Side-chain swaps in a nanobody designed against a Bdellovibrio fimbrial protein

The target is a fimbrial protein from an unclassified Bdellovibrio, or possibly one domain of it: MKSIKIAAALFSTLAVGTSAFAAYGPTGTLTISGVVAVVNELEVTATANATALNITGGETDKLVATVSEHSNNLNGYKIKMKSANGGQLVNTANSSVKTAYKLGYNGATKVTLSTGDTDMKTVNALTGLTTVSSNVNVDVTALATAAAGTYSDTITVSIVAN

The starting binder is a nanobody (VHH): QVQLQESGGGLVQPGGSLRLSCAASGLTFSRASRSWYRQAPGKERELVATTTSSGGIAQYADSVKGRFTISRDNAKNTVSLQMNSLKPEDTAVYYCNLFQQTIGGIYDYWGQGTQVTVSS

The two are predicted to dock like this:
Amino acid sequence: MKSIKIAAALFSTLAVGTSAFAAYGPTGTLTISGVVAVVNELEVTATANATALNITGGETDKLVATVSEHSNNLNGYKIKMKSANGGQLVNTANSSVKTAYKLGYNGATKVTLSTGDTDMKTVNALTGLTTVSSNVNVDVTALATAAAGTYSDTITVSIVAN
Amino acid sequence: QVQLQESGGGLVQPGGSLRLSCAASGLTFSRASRSWYRQAPGKERELVATTTSSGGIAQYADSVKGRFTISRDNAKNTVSLQMNSLKPEDTAVYYCNLFQQTIGGIYDYWGQGTQVTVSS
């Protein structure tokens, strides 16, 4: 028996490319597999507060949006934010007229956004497809002598795989 | 034009329950938030509960967490607020809101309100 045995057996490796030697024995193996595509995405849902911020009196901890974070990335993800106006609500008729705001994500300490990305939340690992919601809250600095007009900024929210 | 109609308000004793409902008529957007706000006399209108456009995730004001539950039924175009363990400080007019911010514009619709009174 043993005669040729050795040359062939572990060549299962030989084959390689999925090839196998035909060998009778008390056991055999079958490998089965499938692939799950990566999901790493978000949805921003604004509240009516987002367009009704008090410029003259200011705001404290006002909920302006929720972000639905949706990922199956085993290494987790980061949420990043940037502001077109660098953390300022700017009068659309006069860019010199503005007031600052700070933004908190998911209950974290509020920060002043810049025109570049700021890390707002880190998820270090996941074990499967997970969907969670995070609040977006703002503090607006009161501008008691505010000129008439619309004060605005645009915030970009990104979800980035780790 | 969207029109919103609240129902289910009334007088209830402390510890009681009410279920508010909001029916929307006209064209609505599935991606819009559905929210409940309330306003007590002399106070600013405050957000009580909101649900995302996907419908699976809700956010609540701290004062109502664990007592109130928002739900929406996109097929019937309704949003509801189950209010349990009611307190006198929950007394207010409750408003339904449908809101969506898009690149092309803002859709912001309010109902007329329904009174909730929690009193012994």
């Amino acid at each position: 028996m043993k005669s040729i045995k050795i040359a062939a057996a572990l060549f299962s490796t030989l084959a390689v490319g999925t090839s196998a030697f035909a060998a009778y024995g008390p056991t055999g193996t079958l490998t089965i597999s499938g692939v799950v595509a990566v999901v790493n995405e978000l949805e921003v849902t604004a509240t009516a507060n987002a367009t009704a911020l008090n410029i003259t009196g200011g705001e404290t901890d006002k909920l302006v949006a929720t972000v639905s974070e949706h990922s199956n990335n085993l290494n987790g993800y980061k949420i990043k934010m940037k502001s077109a106006n660098g953390g300022q609500l700017v009068n659309t008729a006069n860019s010199s007229v503005k007031t600052a705001y700070k933004l908190g994500y998911n209950g974290a300490t509020k920060v002043t956004l810049s025109t570049g990305d700021t890390d707002m939340k880190t998820v270090n690992a996941l074990t499967g497809l997970t969907t969670v919601s995070s609040n977006v809250n703002v503090d607006v600095t009161a501008l008691a002598t505010a000129a008439a007009g619309t004060y605005s900024d645009t915030i970009t929210v990104s979800i980035v795989a780790n | 034009q969207v029109q919103l109609q609240e129902s289910g308000g009334g007088l209830v004793q402390p510890g009681g329950s009410l279920r508010l409902s909001c029916a929307a008529s006209g064209l609505t957007f599935s991606r819009a938030s559905r929210s409940w706000y309330r306003q007590a006399p002399g106070k600013e209108r405050e957000l009580v509960a909101t649900t995302t456009s996907s419908g699976g995730i809700a956010q609540y004001a701290d004062s109502v967490k664990g007592r109130f539950t928002i739900s929406r039924d996109n097929a019937k175009n309704t949003v509801s607020l189950q209010m349990n363990s009611l307190k006198p400080e929950d007394t207010a007019v409750y408003y339904c809101n449908l809101f969506q911010q898009t690149i092309g514009g803002i859709y912001d619709y309010w109902g007329q309100g329904t009174q909730v009174t929690v009193s012994s």

The site comprises the target's stretch from Glu43 to Thr51, which runs from strand into helix, and the strand residues Leu63, Thr66, Thr131 to Ser133, and Asn135. Numbering is sequential along each chain and follows no antibody scheme. Every structure and effect described here comes from computational prediction, not from measurement.

At the start, binder Arg31 forms a salt bridge with target Glu43, and binder Ser33 hydrogen-bonds to the backbone of target Ala46. CDR2 meets the strands through binder Ser53, Ile57 and Gln59, while CDR3 lies along target Ala46 to Thr51. The binder's framework adds contacts from Tyr37, Leu47 and Trp110. Each mutant is made from the running best and compared with it.

(1) S54I/I57L ranks about level with the starting design, which remains the running best. Binder residue 54 only grazes target Glu43, whether serine or isoleucine. Binder Ile57 rests against target Thr131, Val132 and Ser133, whereas the differently branched leucine keeps only Ser133, a loss with no evident net cost in this pair.

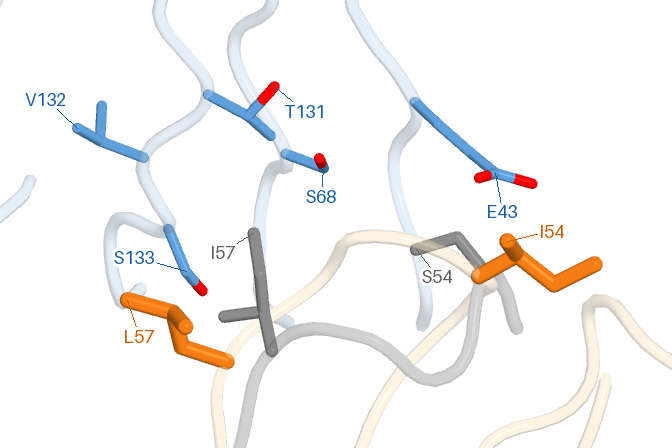
S54I/I57L near target Glu43 and Thr131 to Ser133, with old side chains in gray, new ones in orange and target residues in blue. Each close-up shows one of several predicted models, with close polar atoms joined by dashes; the discussion ignores those that don't recur across predictions.

(2) S53G is predicted to stabilize the complex and joins the running best. Binder Ser53 hydrogen-bonds to target Glu43; the glycine instead bonds through its backbone to target Thr45. Binder Ser54 now engages Glu43 with both backbone and hydroxyl, although the salt bridge from binder Arg31 is lost. Removing the side chain probably lets the loop settle closer to the target strand.

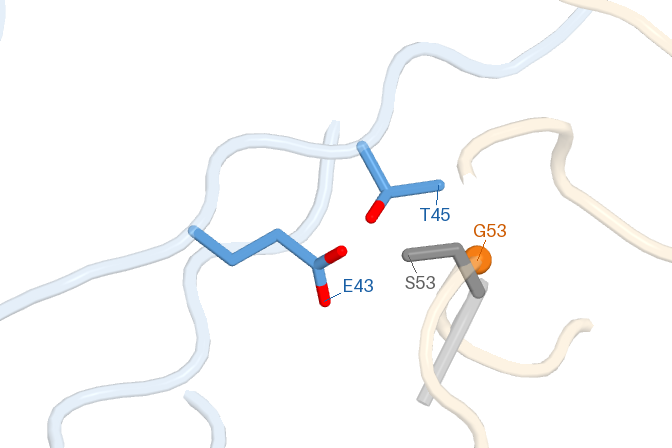
S53G with target Glu43 and Thr45.

(3) T52Y/I106T ranks far worse and is discarded. Binder Thr52 sits just within reach of target Thr45, Thr66 and Ser133, and binder Ile106 leans on target Thr51. The mutant cannot be placed reliably on the target, so its contacts are unknown. A tyrosine ring may be too bulky at 52, but the two swaps' effects cannot be separated.

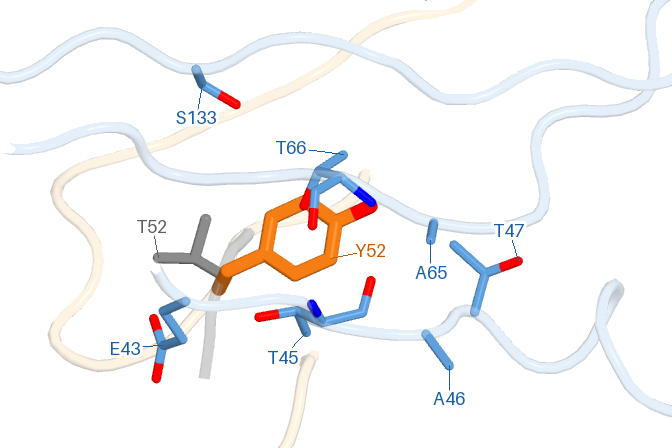
T52Y superimposed on the earlier design's pose, among target residues including Thr45, Thr66 and Ser133.

(4) With S54R, predicted affinity is essentially unchanged, and the serine stays. The arginine keeps the backbone hydrogen bond to target Glu43 and replaces the hydroxyl's bond with packing, while binder Arg31 regains its salt bridge. Extra positive charge beside this glutamate brings no apparent net benefit.

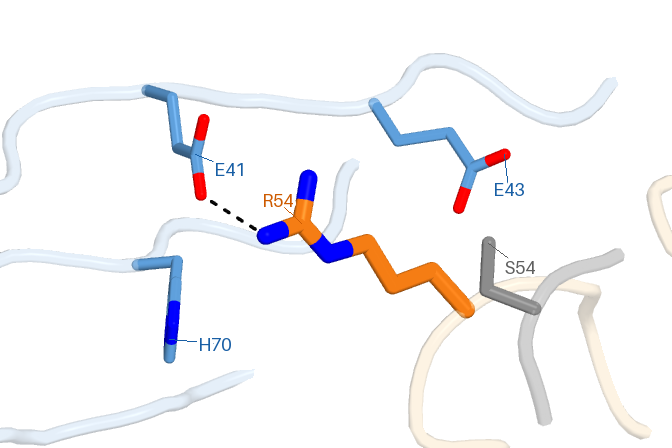
S54R with target Glu41, Glu43 and His70.

(5) The G53K mutant is predicted to bind more weakly and is not kept. The backbone hydrogen bond to target Thr45 disappears, as does that from binder Ser54 to target Glu43. The lysine merely brushes Glu43 despite their opposite charges, which suggests that a close backbone approach matters more here than charge.

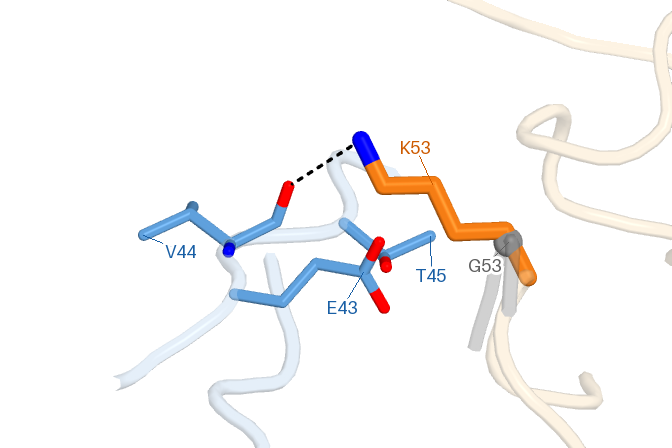
G53K beside target Glu43, Val44 and Thr45.

(6) Predicted affinity rises with I57F, and the running best becomes S53G/I57F. The phenylalanine covers the same target residues as the isoleucine: Thr131, Val132 and Ser133. Its broad, flat ring plausibly fits this strand surface more fully. The salt bridge between binder Arg31 and target Glu43 also returns and may contribute.

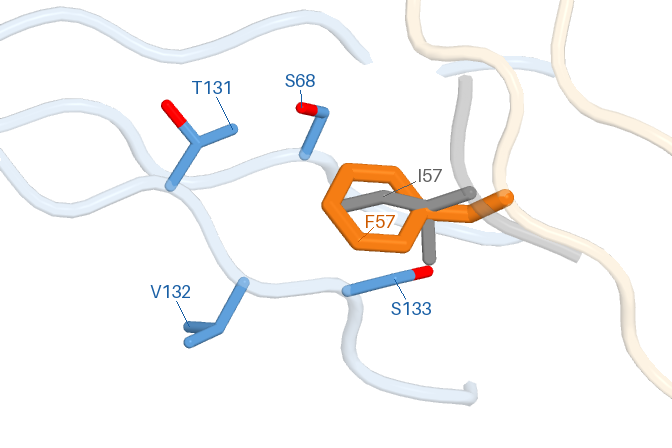
I57F with target Ser68, Thr131, Val132 and Ser133.

(7) S54R, now in the presence of binder Phe57, again ranks about the same and is not adopted. The serine's hydrogen bond to target Glu43 gives way to a glancing contact. New contacts elsewhere may compensate: binder Arg31 packs against Glu43, and binder Thr52 meets target Thr45 and hydrogen-bonds to target Thr66.

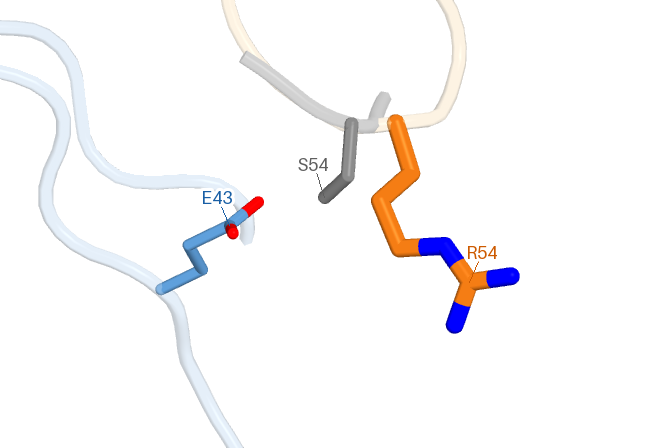
S54R beside target Glu43.

(8) T50R is predicted to destabilize the complex severely and is rejected. Binder Thr50 makes only slight contact with target Thr47 and Leu63, and no dependable binding arrangement emerges for the arginine. A likely reason is that the space between the two proteins here cannot house a long, charged side chain.

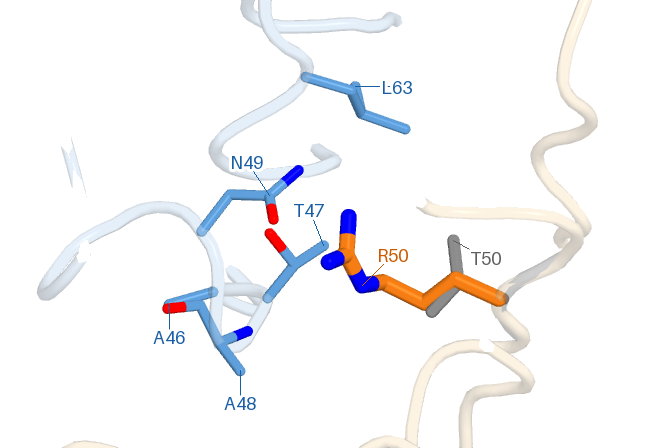
T50R overlaid on the earlier design's pose, with target Ala46 to Asn49 and Leu63.

(9) N97L is predicted to be very harmful, so the asparagine is retained. Binder Asn97 hardly reaches target Ala48, yet the leucine mutant has no well-defined position on the target. So faint a contact does not explain the loss; the polar amide may instead help to shape the base of CDR3.

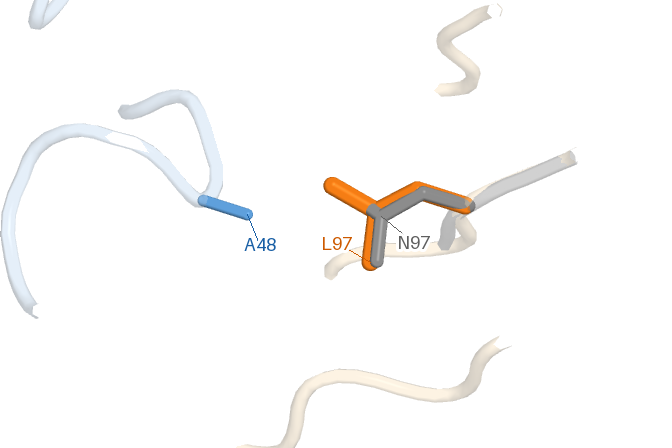
N97L placed on the earlier design's pose, next to target Ala48.

(10) G55L/G105R is predicted to bind more tightly, and both swaps enter the running best. Neither glycine has a lasting target contact. Binder Leu55 now packs against target Thr131, whereas binder Arg105 finds no steady partner. Binder Thr52 also gains packing with target Thr45 and Thr66 and a hydrogen bond to the latter. In exchange, binder Tyr37 loses a hydrogen bond to the backbone of target Ala48, and binder Gln101 leaves target Ala46. The leucine is the more obvious explanation, but no mutant isolates it.

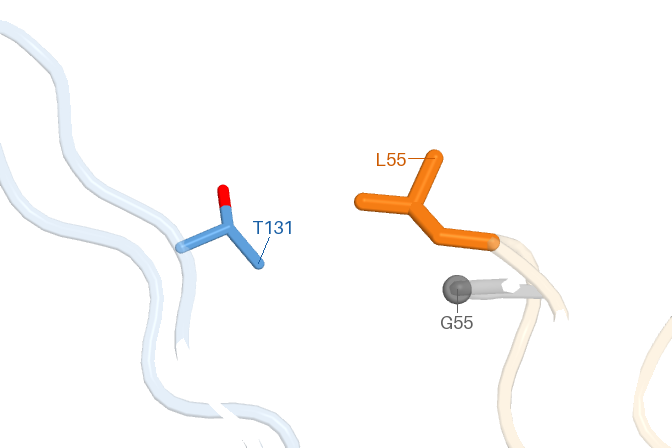
G55L with target Thr131.

(11) When G53K is made in this new background, predicted affinity falls, and the glycine stays. The lysine holds no consistent contact, and the backbone bonds from binder residues 53 and 54 to target Thr45 and Glu43 are lost. Binder Thr52 also parts from target Thr66, so the disturbance seems to spread along the loop.

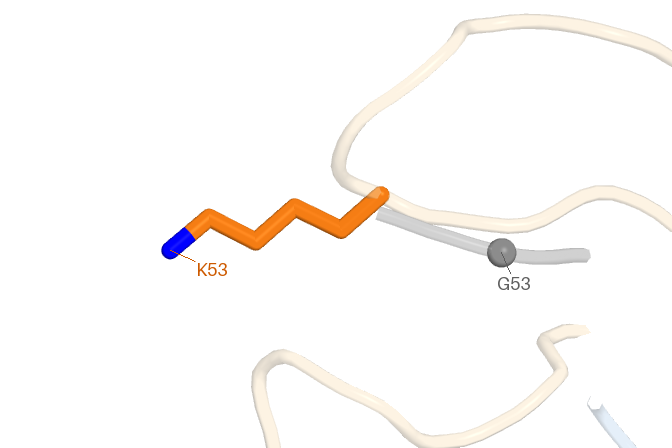
G53K with the old binder laid onto the new pose and no target residue near enough to draw.

(12) I106V is predicted to be harmless but offers no gain, leaving the running best unchanged. By this stage binder Ile106 only skims target Thr51, and the valine does likewise. Shortening so marginal a side chain by one carbon presumably removes little useful surface.

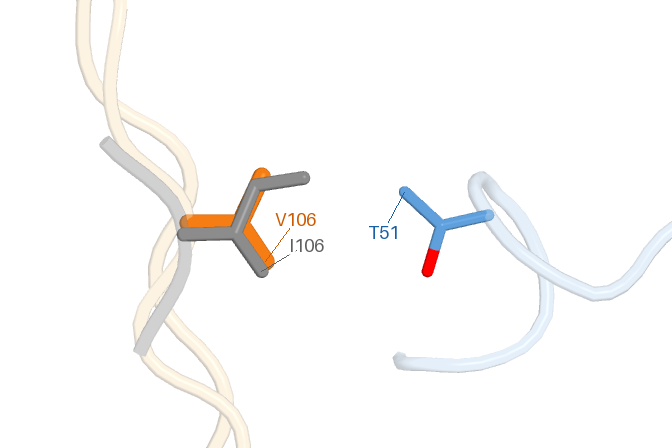
I106V near target Thr51.

(13) Predicted affinity falls steeply with F99T, which is discarded. Binder Phe99 spans target Ala46, Thr47, Ala48 and Thr51, and with threonine the binder's placement becomes uncertain. These small target residues offer methyl groups and backbone for a ring to lie on, a surface that a short, polar side chain probably cannot cover.

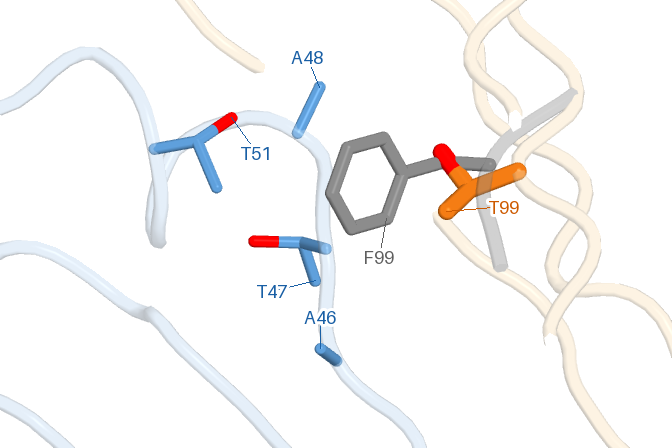
F99T superimposed on the earlier design's pose, with target Ala46, Thr47, Ala48 and Thr51.

(14) G53D is predicted to destabilize the complex greatly and is not kept. Like lysine, aspartate finds no stable partner and costs the backbone bonds to target Thr45 and Glu43, along with binder Thr52's hold on target Thr66. New contacts from binder Arg31 and Tyr37 do not make up the loss. Repulsion from target Glu43 could explain why aspartate fares worse than lysine.

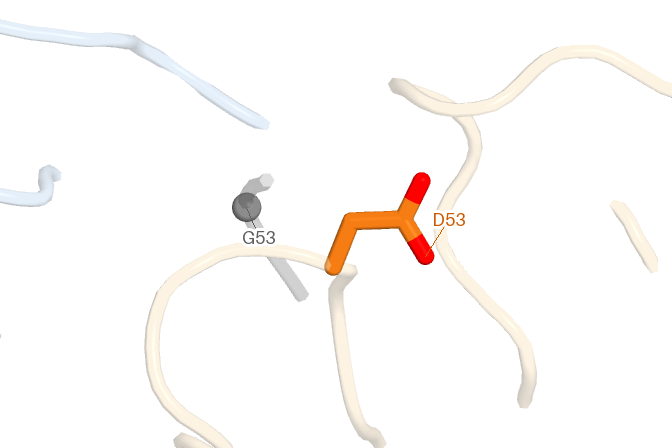
G53D with the old binder overlaid on the new pose and no target residue within drawing range.

(15) G104T makes no appreciable difference to the ranking and is not carried forward. Neither glycine nor threonine at this CDR3 position engages the target persistently, consistent with a part of the loop that lies outside the interface.

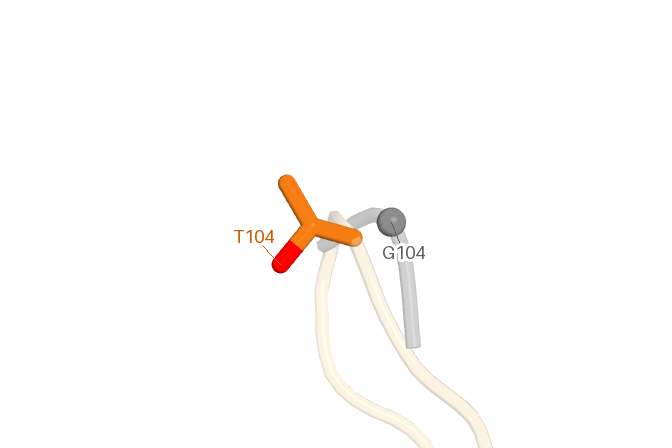
G104T, with no target residue close enough to be shown.

(16) G53Y/F99Y ranks far below the running best and is rejected. The swaps alter both the glycine that bonds to target Thr45 and the ring that covers target Ala46 to Ala48 and Thr51, and no trustworthy pose results. The other swaps at binder position 53 make a tyrosine there suspect, but the effect of the added hydroxyl at 99 remains unknown.

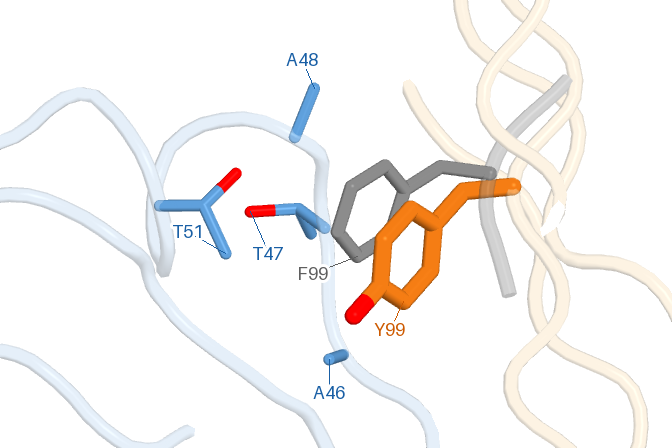
F99Y laid onto the earlier design's pose, with target Ala46, Thr47, Ala48 and Thr51.

(17) A32I/I106L is predicted to be harmful, and neither swap is retained. Binder residue 32 loses its faint contact with target Thr45, while leucine at 106 grazes target Thr51 much as isoleucine does. Binder Tyr37 gains a hydrogen bond to the backbone of target Asn49. These small changes neither explain the decline nor show which swap causes it.

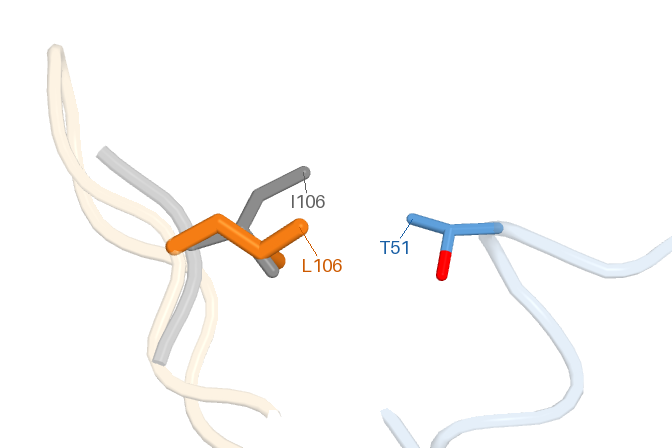
I106L near target Thr51.

(18) T50V leaves predicted affinity about where it is, and the threonine stays. Valine has nearly the same shape and makes the same light contacts with target Thr47 and Leu63. Taken with T50R, this suggests that binder position 50 suits a compact, uncharged residue and does not need the hydroxyl.

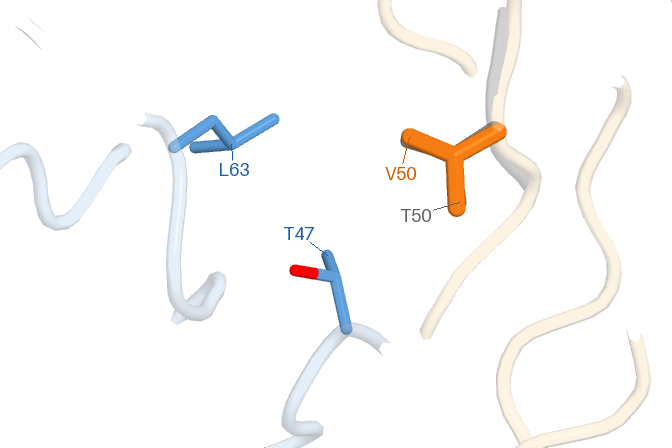
T50V with target Thr47 and Leu63.

The best design overall is S53G/G55L/I57F/G105R. It ranks far better than the starting nanobody, although its interface is predicted with only moderate confidence.

Its sequence is: QVQLQESGGGLVQPGGSLRLSCAASGLTFSRASRSWYRQAPGKERELVATTTGSLGFAQYADSVKGRFTISRDNAKNTVSLQMNSLKPEDTAVYYCNLFQQTIGRIYDYWGQGTQVTVSS

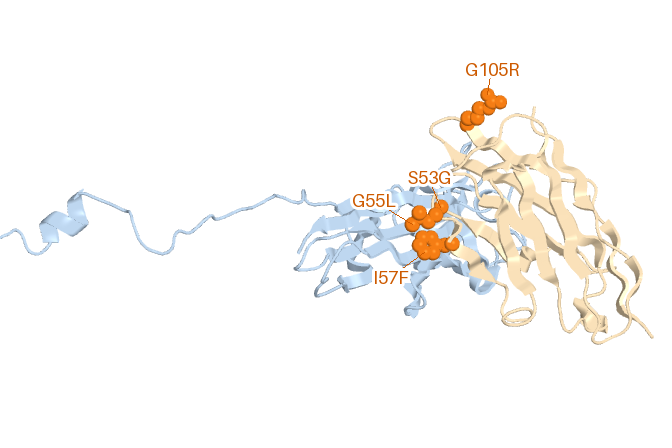
The whole final complex, with the target in pale blue, the binder in pale orange and side chains that differ from the start as orange spheres.

Against this target, the predictions favor a CDR2 that lies close to the strands. Glycine is preferred at binder position 53, apparently because it lets the backbone at 53 and 54 bond to target Thr45 and Glu43, with binder Thr52 reaching target Thr66. An aromatic ring is favored at binder position 57, over target Thr131 to Ser133. Binder Leu55 extends that packing, though its benefit is seen only together with Arg105. The other apparent anchor is the ring of binder Phe99, across target Ala46 to Ala48 and Thr51. Polar contacts from binder Arg31, Ser33, Tyr37 and Gln59, and packing from binder Leu47, complete the modelled interface but are untested by swaps.

The predictions tolerate S54R, G104T, I106V and T50V without rewarding them. They disfavor lysine and especially aspartate at binder position 53, arginine at 50, leucine at 97 and threonine at 99. Positions 50 and 97 also carry a general caution: a residue that scarcely contacts the target is not necessarily free to change.